Interviewer: The starting design is an antibody Fv against the pyocin-S1 immunity protein of Pseudomonas aeruginosa.

Target: MKSKISEYTEKEFLEFVEDIYTNNKKKFPTEESHIQAVLEFKKLTEHPSGSDLLYYPNENREDSPAGVVKEVKEWRASKGLPGFKAG

Starting design: VH: QVQLQQSGPRLVRPSQTLSLTCAISGDSVSSKRSRWSWIRQSPSRGLEWLGRTYSRSRWYNDYAVSVKSRITVNPDTSRNQFTLQLNSVTPEDTALYYCARKSAGLGLGVLDYWGQGTLVTVSS VL: QSALTQPASVSGSPGQSITISCTGTSSDVGRLYLVSWYQQHPDKAPKVLLYDDSKRPSGVSSRFSGSKSGNTASLTISGLQAEDQADYHCSSLLRLTSLVFGGGTKLTVL

Folding the sequences together gives this model.
């Protein structure tokens, strides 16, 4: 299991967010694993809004996995934090 | 400055429908940043989350398994309210009923504003 | 039977510290997630004291602190005051969409 967001390509992270949005049962077979995925999202992004990015998106952006990933990418860049892995 | 105002106490007969209303001020029932729940409290079971309604891409409902077959929670956008209907009540449904808000900014597991409570007695 | 177990009562004297526990079961709640604590005075609705295991909302005294280890969460009240006499409830996520509560703890300040 990857422990830092810089270990993900943007595509891999988008897939992770898509799996959370859809509650992909192959990836998250239990309710606990789905909760743990949301907590992992908070840890990986380090974003101050945490899980709000997933469940309470700001009205000024798309309510979608792509919108989430874009907000995370832009926020981390604005703070000088490592971005996604190339690739 | 959010306030949740509930209807007064109710006496309900077994097998009938319990109906409660929660009026909202300082927020909108249709706010995409809020979730609207009903909770009840009894001496034997303590606090028990029953269900919720909220607006996002559409209106959604989530219900506790224990009451899922009997519960409906509906928004009323014209009156800025939401309601609880609990069908086929028994004396075990006697409780103090609360409405409450879950809001963005305080995490997924918190109810930050509560109504005053409505005591509902189910008896013959 | 609550999904989360709390002691029915605890007591303490003014100025002391007390701790209230909240424990999940392995059959229904394997671990506690995003624990919240609520204070409820007689004839009043619950008021949130802590969320996300240990965070305090604005306006809540730093005398209230929270921790979690495994399937047990703890609320600690330091510098106990008469107005702390109340019922205390814990909650955890059951699903991303639903909550479970503990049975509640009555705190008496002697």
């Amino acid at each position: 299991m990857k422990s830092k967001i810089s270990e993900y390509t943007e595509k891999e992270f988008l897939e992770f967010v898509e799996d959370i949005y859809t509650n992909n049962k192959k990836k998250f077979p239990t309710e606990e694993s789905h909760i743990q995925a949301v907590l992992e999202f908070k840890k990986l992004t380090e974003h101050p809004s945490g899980s709000d990015l997933l469940y309470y998106p700001n009205e000024n952006r798309e309510d979608s996995p792509a919108g989430v990933v874009k907000e995370v990418k832009e926020w981390r860049a604005s703070k000088g934090l490592p971005g996604f892995k190339a690739g | 400055q959010v306030q949740l105002q509930q209807s007064g106490p109710r006496l309900v007969r077994p097998s009938q429908t319990l109906s409660l209303t929660c009026a909202i001020s300082g927020d909108s029932v249709s706010s995409k940043r809020s979730r609207w729940s009903w909770i009840r409290q009894s001496p034997s079971r303590g606090l028990e989350w029953l269900g919720r309604t909220y607006s996002r891409s559409r209106w959604y409902n989530d219900y506790a398994v224990s009451v899922k077959s009997r519960i409906t929670v509906n928004p009323d956008t014209s009156r800025n309210q939401f309601t609880l209907q609990l069908n086929s009540v028994t004396p075990e449904d006697t409780a103090l009923y609360y409405c409450a808000r879950k809001s963005a900014g305080l995490g997924l597991g918190v109810l930050d504003y509560w109504g005053q409570g409505t005591l509902v007695t189910v008896s013959s | 039977q609550s999904a989360l177990t709390q002691p029915a009562s605890v007591s303490g004297s003014p100025g002391q510290s007390i701790t209230i526990s909240c424990t999940g079961t392995s059959s229904d709640v394997g671990r506690l997630y995003l624990v919240s604590w609520y204070q409820q005075h007689p004839d009043k609705a619950p008021k949130v004291l802590l969320y996300d295991d240990s965070k305090r909302p604005s306006g809540v005294s730093s005398r209230f602190s929270g921790s979690k280890s495994g399937n047990t969460a703890s609320l600690t009240i330091s510098g106990l005051q008469a107005e702390d006499q109340a019922d205390y409830h814990c909650s955890s996520l059951l699903r991303l969409t639903s909550l479970v509560f503990g049975g509640g703890t009555k705190l008496t300040v002697l």

How does it sit?

Designer: Every structure and outcome here is predicted rather than measured, so real binding may differ. Numbering is sequential along each chain; HC and LC mark the binder's heavy and light chains, and unmarked residues are the target's.

HC R33, HC R35 and HC R56 hydrogen-bond to the backbone from L54 to Y56, while HC A104 and HC L108 lie against Y56 and Y55, respectively. The light chain covers the helix from E31 to K42.

Interviewer: The first candidate is HC R56K + HC S57N + LC L34F + LC L94A. HC R56 contacts L54, Y55 and D63, LC L34 meets L39, and the others touch little or nothing. What does this do to predicted affinity?

Designer: Lowers it. LC F34 adds I35 and K42, but HC K56 keeps only the D63 salt bridge. Losing arginine's backbone bond may contribute.

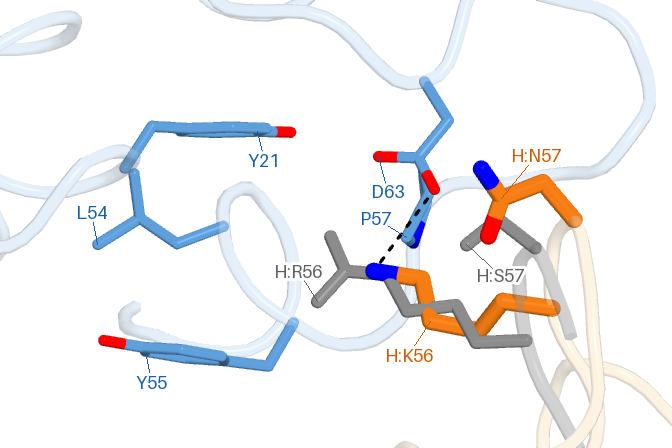
HC R56K + HC S57N near L54, Y55 and D63, with old side chains gray, new ones orange and target residues blue. Each close-up shows one of several predicted models, with close polar atoms joined by dashes; the text follows the consensus of the predictions, so the two can differ.

Interviewer: LC Y33 lies along E32, I35, Q36 and L39, HC L108 meets S51 and Y55, and HC S103 and HC A104 border Y56. Does HC S103E + HC A104S + HC L108F + LC Y33L make a better predicted binder?

Designer: No, a worse one. HC F108 gains V38, but LC L33 gives up L39 and the Q36 hydrogen bond, plausibly for want of tyrosine's reach and hydroxyl.

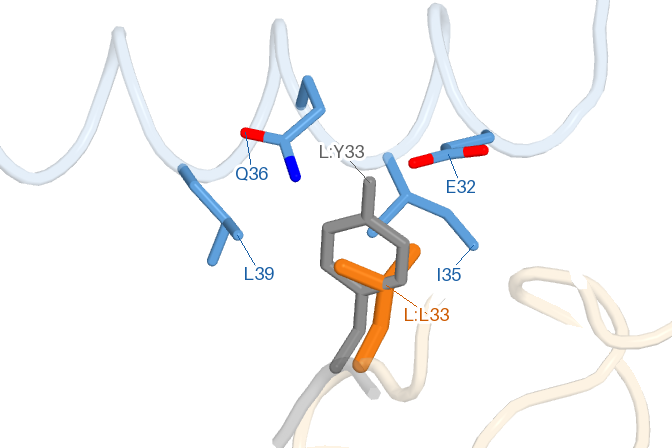
LC Y33L beside E32, I35, Q36 and L39.

Interviewer: HC A104W + HC L108M + LC D52Y alters contacts with Y56, S51 and Y55, plus a salt bridge to K42. Is it predicted to bind more tightly than the reference, our best so far?

Designer: No, far less tightly, and its placement is uncertain. Crowding near Y56 or the lost charge could be responsible.

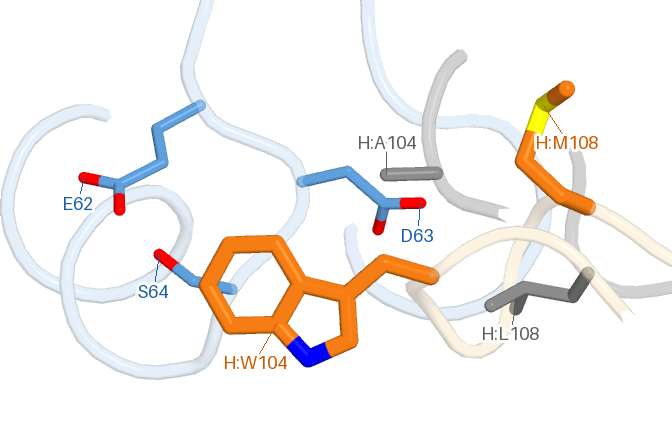
HC A104W + HC L108M near E62, D63 and S64, with the old binder overlaid on the new pose.

Interviewer: HC R56L + HC L108Y + LC L94H replaces the D63 partner, the leucine against Y55 and a residue grazing E31 and I35. How does the modelled interaction change?

Designer: It is greatly diminished. No reliable arrangement emerges, so blaming the lost salt bridge or added bulk is conjecture.

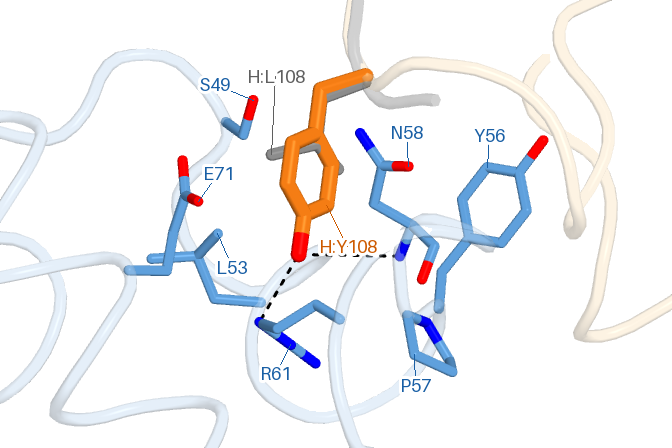
HC L108Y near L53, Y56 and P57, with the old binder overlaid on the new pose.

Interviewer: Take HC R56K alone, at the contact with L54, Y55 and D63. Is predicted binding better, worse or the same?

Designer: Far worse. Lysine retains the D63 bridge but loses L54 and Y55. In this setting, charge alone apparently cannot substitute for arginine's broad hydrogen-bonding group.

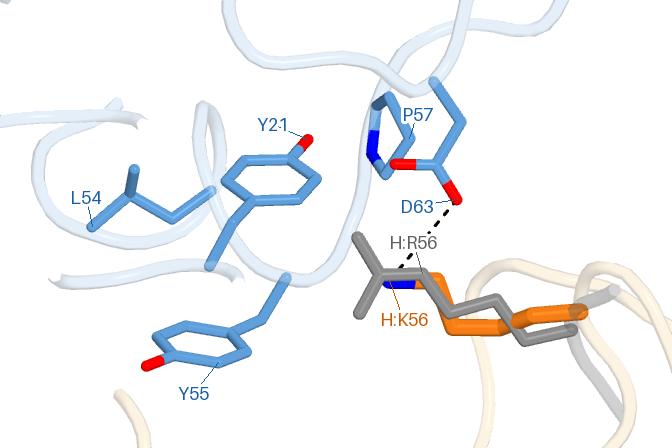
HC R56K beside L54, Y55 and D63.

Interviewer: HC K32 only brushes Y56. Is HC K32R expected to bind worse?

Designer: No, about equally. Arginine reaches E59 and pairs with D63, yet those contacts bring no evident benefit. The starting design remains the reference.

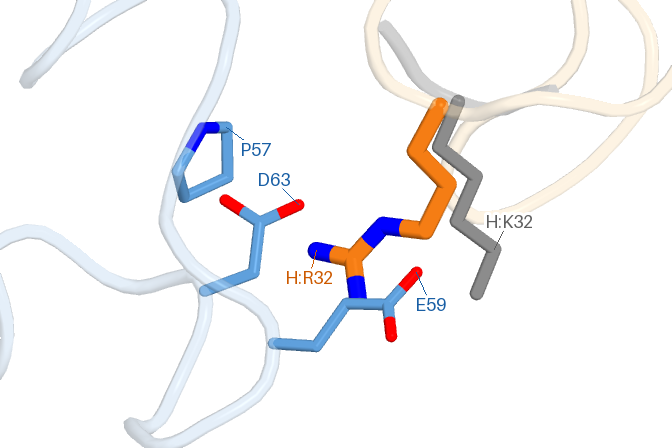
HC K32R with P57, E59 and D63.

Interviewer: HC A104 rests against Y56. Tell me what HC A104L does to predicted affinity.

Designer: Lowers it sharply. Leucine adds contact with D52, but LC Y33 loses E32 and Q36. The extra bulk may shift the whole binder.

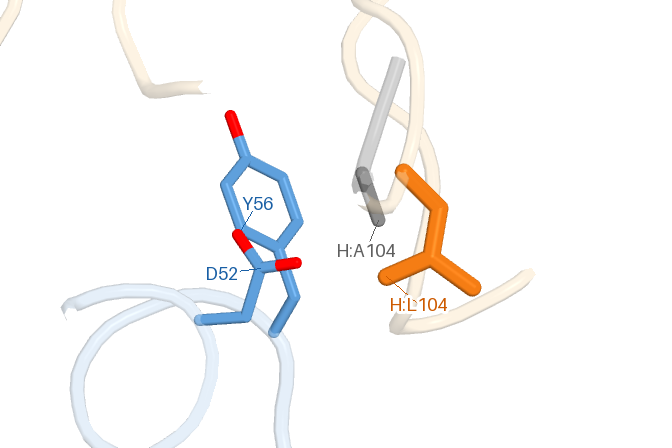
HC A104L beside the target's D52 and Y56.

Interviewer: HC K32Y + HC R56K changes the lysine skimming Y56 and the arginine holding L54, Y55 and D63. Does that make a better predicted binder?

Designer: No, a much worse one, without a dependable pose. HC R56K is damaging alone, so the tyrosine's share is unclear.

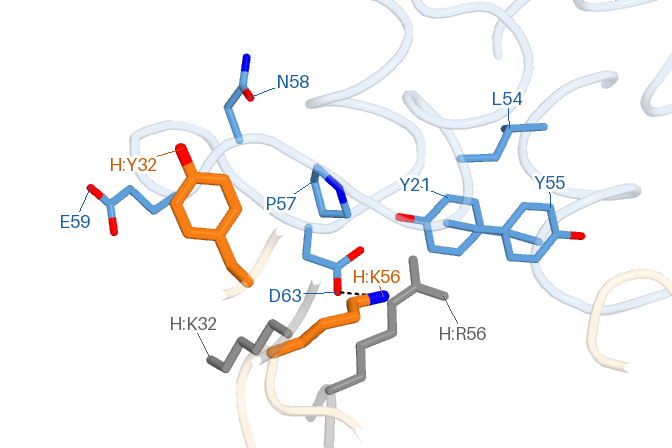
HC K32Y + HC R56K near Y55, E59 and D63.

Interviewer: HC K102 grazes Y56, and LC R31 grazes E32 and Q36. Is HC K102I + LC R31L predicted to bind more tightly?

Designer: No, less tightly. Both positions stay marginal, and LC L93 loses I35. The contacts offer little explanation.

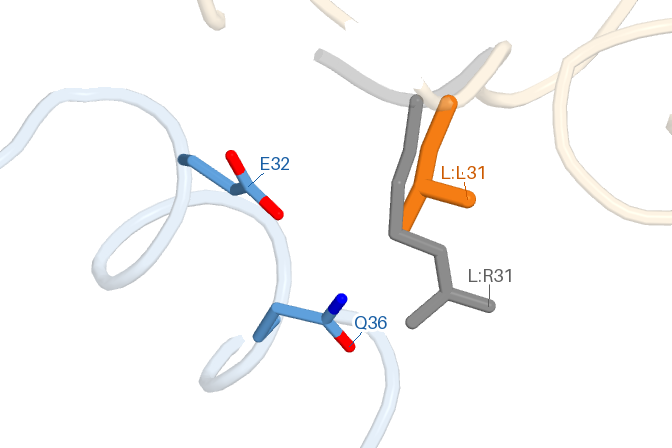
LC R31L near E32 and Q36.

Interviewer: LC L34 touches L39, LC L96 touches H34, I35 and V38, and HC R56 still holds L54, Y55 and D63. How does HC R56K + LC L34F + LC L96I alter the modelled interaction?

Designer: It is slightly enhanced, and this becomes the reference. LC F34 adds K42 and LC I96 adds Y55, while HC K56 keeps only D63. Fuller hydrophobic packing may offset the lysine's cost, though neither light-chain replacement is isolated.

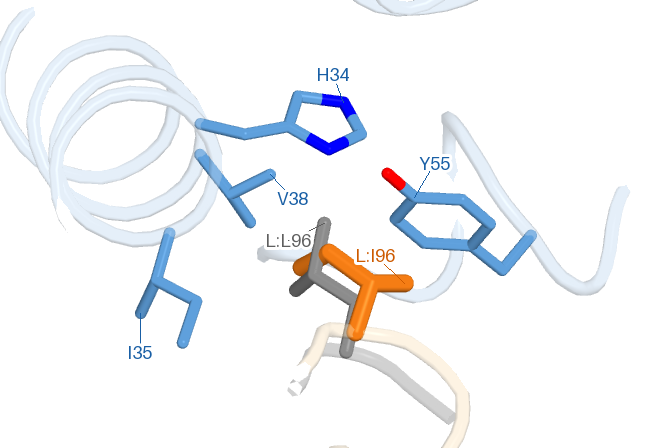
LC L96I among H34, I35, V38 and Y55.

Interviewer: In HC K32R + HC S103G + LC G30K, the old HC K32 skims Y56 and the others lack lasting contacts. Is predicted binding better, worse or the same?

Designer: About the same, so the reference stands. HC R32 reaches E59 and the backbones of N58 and R61, again without clear gain.

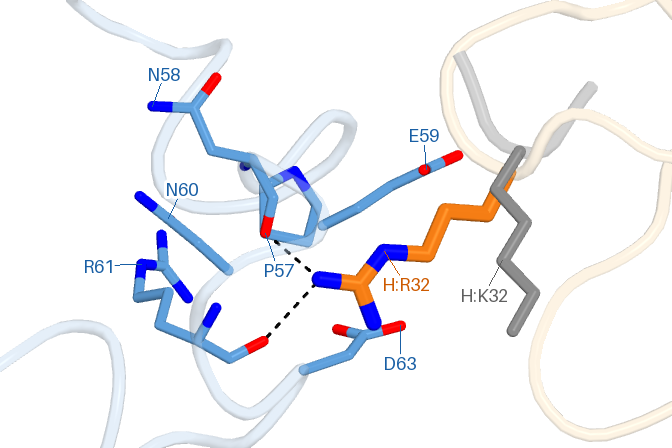
HC K32R near N58, E59 and R61.

Interviewer: HC K32R + HC S57N + HC S103G + LC R95S changes heavy-chain residues with little or no contact and an arginine paired with E31. Is it expected to bind worse?

Designer: No, better, and all four carry forward. LC S95 touches E31 without the salt bridge, while the others hardly engage. The previous candidate points toward HC S57N or LC R95S, but the contacts don't explain the gain.

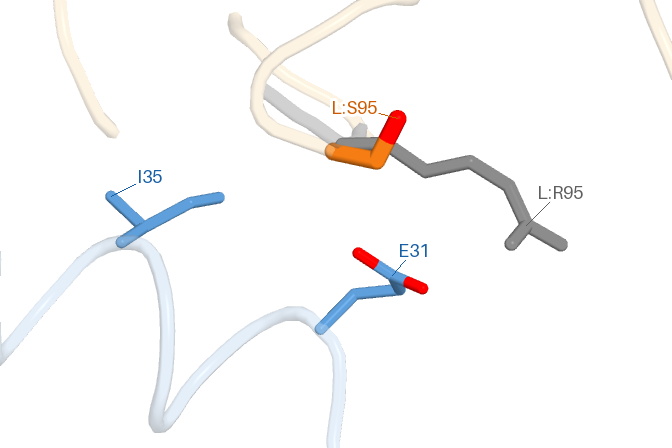
LC R95S beside E31 and I35.

Interviewer: HC R32 now skirts the loop around E59, HC K56 pairs with D63, and HC L108 meets S51 and Y55. What does HC R32W + HC K56F + HC L108Y do to predicted affinity?

Designer: Lowers it greatly, leaving no trustworthy pose. Trading positive charges for bulky rings probably suits this acidic surface poorly.

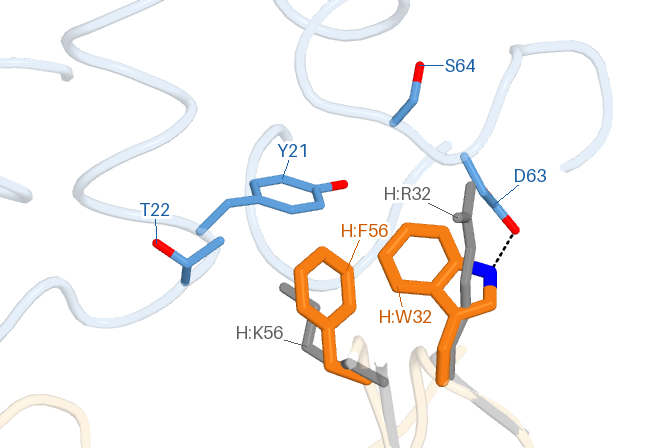
HC R32W + HC K56F near Y21 and D63, with the old binder overlaid on the new pose.

Interviewer: HC K102 now lies against Y56, and LC R31 brushes E32. Does HC K102A + LC R31S make a better predicted binder?

Designer: Yes, it does, and it becomes the reference. Both small residues make only glancing contact, while HC R32 engages P57, E59 and the R61 backbone. Removing long, charged side chains may let neighbouring loops settle.

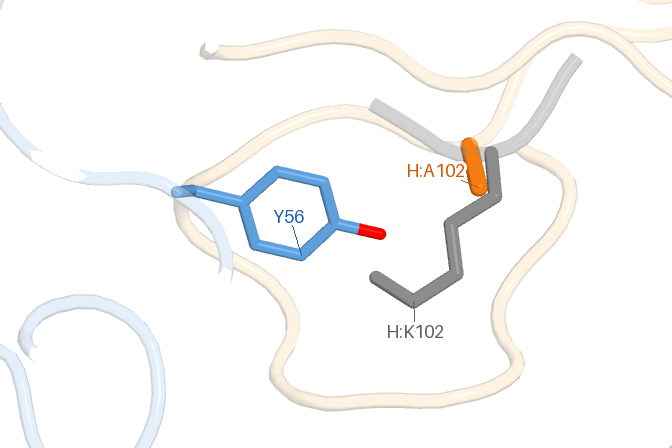
HC K102A beside Y56.

Interviewer: HC Y60 has no stable contact, HC A102 grazes Y56, and LC L94 grazes E31 and I35. Is HC Y60N + HC A102K + LC L94A predicted to bind more tightly?

Designer: No, less tightly. Lysine regains Y56, but HC R32 loses E59 and HC K56 loses a bond it has by now formed to the L54 backbone. The returning lysine is a suspect, though it comes with other replacements.

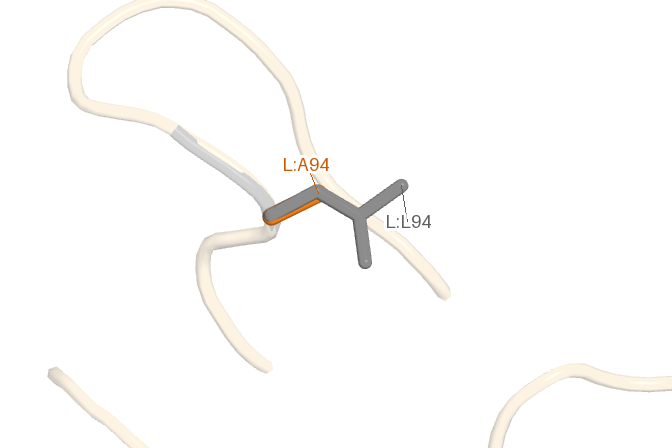
LC L94A, with no target residue close enough to draw.

Interviewer: How does HC A102M alone, at that glancing contact with Y56, alter the modelled interaction?

Designer: It is slightly enhanced, and methionine joins the reference. Its backbone hydrogen-bonds to Y56, and HC N57 settles against D63. Since that bond uses the main chain, the side chain may help by positioning the loop.

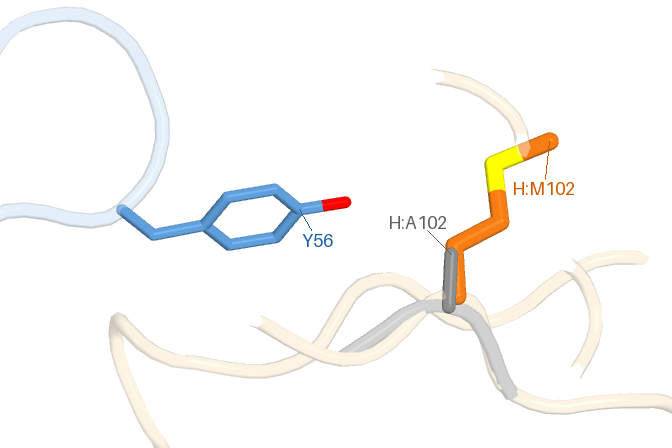
HC A102M beside Y56.

Interviewer: HC M102K + HC G107S + LC G30K replaces that Y56 partner, a glycine skimming S51, D52 and Y56, and a glycine without lasting contact. Is it expected to bind worse?

Designer: Yes, worse. HC S107 bonds to S51, but HC K102 touches Y56 without the backbone bond, and HC R32 loses packing against P57 and E59. Lysine may again be unsettling its neighbours.

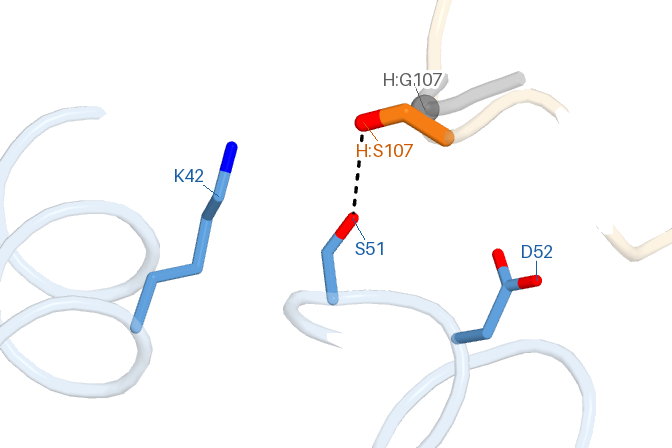
HC G107S near the target's K42, S51 and D52.

Interviewer: HC R32 holds P57, N58, E59 and R61, and HC N57 contacts D63. What does HC R32K + HC N57R do to predicted affinity?

Designer: Lowers it greatly. HC K32 merely brushes Y56, while HC R57 bonds to the D63 backbone. Arginine at HC position 32 may matter more in this setting, or the bulkier HC R57 may displace HC K56, which loses packing against P57 and D63.

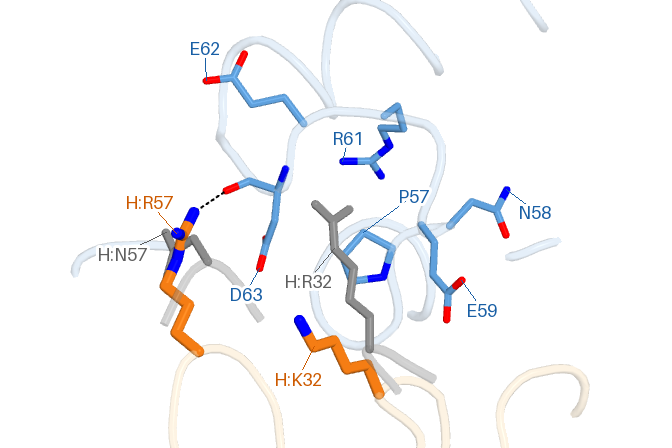
HC R32K + HC N57R along P57, E59, R61 and D63.

Interviewer: Which design comes out best?

Designer: The reference that includes HC A102M, predicted to bind far better than the start. Altogether it carries HC K32R + HC R56K + HC S57N + HC K102M + HC S103G + LC R31S + LC L34F + LC R95S + LC L96I.

Final design: VH: QVQLQQSGPRLVRPSQTLSLTCAISGDSVSSRRSRWSWIRQSPSRGLEWLGRTYSKNRWYNDYAVSVKSRITVNPDTSRNQFTLQLNSVTPEDTALYYCARMGAGLGLGVLDYWGQGTLVTVSS VL: QSALTQPASVSGSPGQSITISCTGTSSDVGSLYFVSWYQQHPDKAPKVLLYDDSKRPSGVSSRFSGSKSGNTASLTISGLQAEDQADYHCSSLLSITSLVFGGGTKLTVL

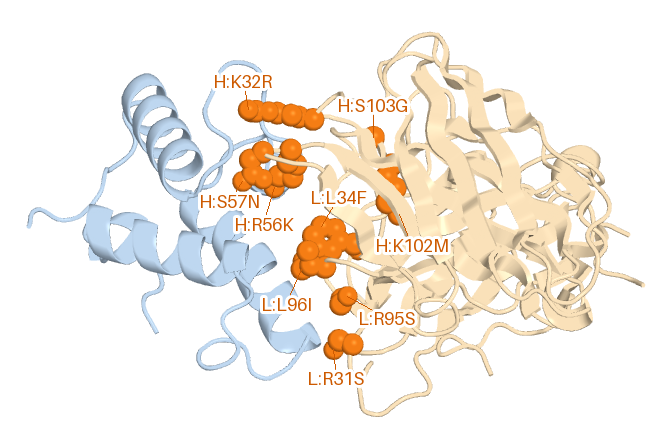
The final complex, with the target pale blue, the binder pale orange and side chains that differ from the start as orange spheres.

Interviewer: What does this target want from a binder?

Designer: The predictions favor positively charged hydrogen-bond donors along the stretch from D52 to D63, which offers both acidic side chains and accessible backbone. HC R32, HC R33, HC R35 and HC K56 fill that role, with HC N57 beside D63. Around Y55 and Y56 they favor a small HC A104, an aliphatic HC L108 and, in the later designs, methionine or alanine over lysine at HC position 102.

Along the helix they favor hydrophobic packing with polar edges: LC Y33 bonds to E32 and Q36, LC F34 and LC I96 cover I35, V38 and L39 between them, and LC D52 pairs with K42. Serines suffice at LC positions 31 and 95, so not every acidic residue needs a charged partner.

They argue against bulk at HC position 104 and, less certainly because those replacements come in groups, against aromatics at HC position 108, hydrophobic residues at HC position 56 and losing LC Y33. An added contact is worth little if the rest of the interface slips to accommodate it.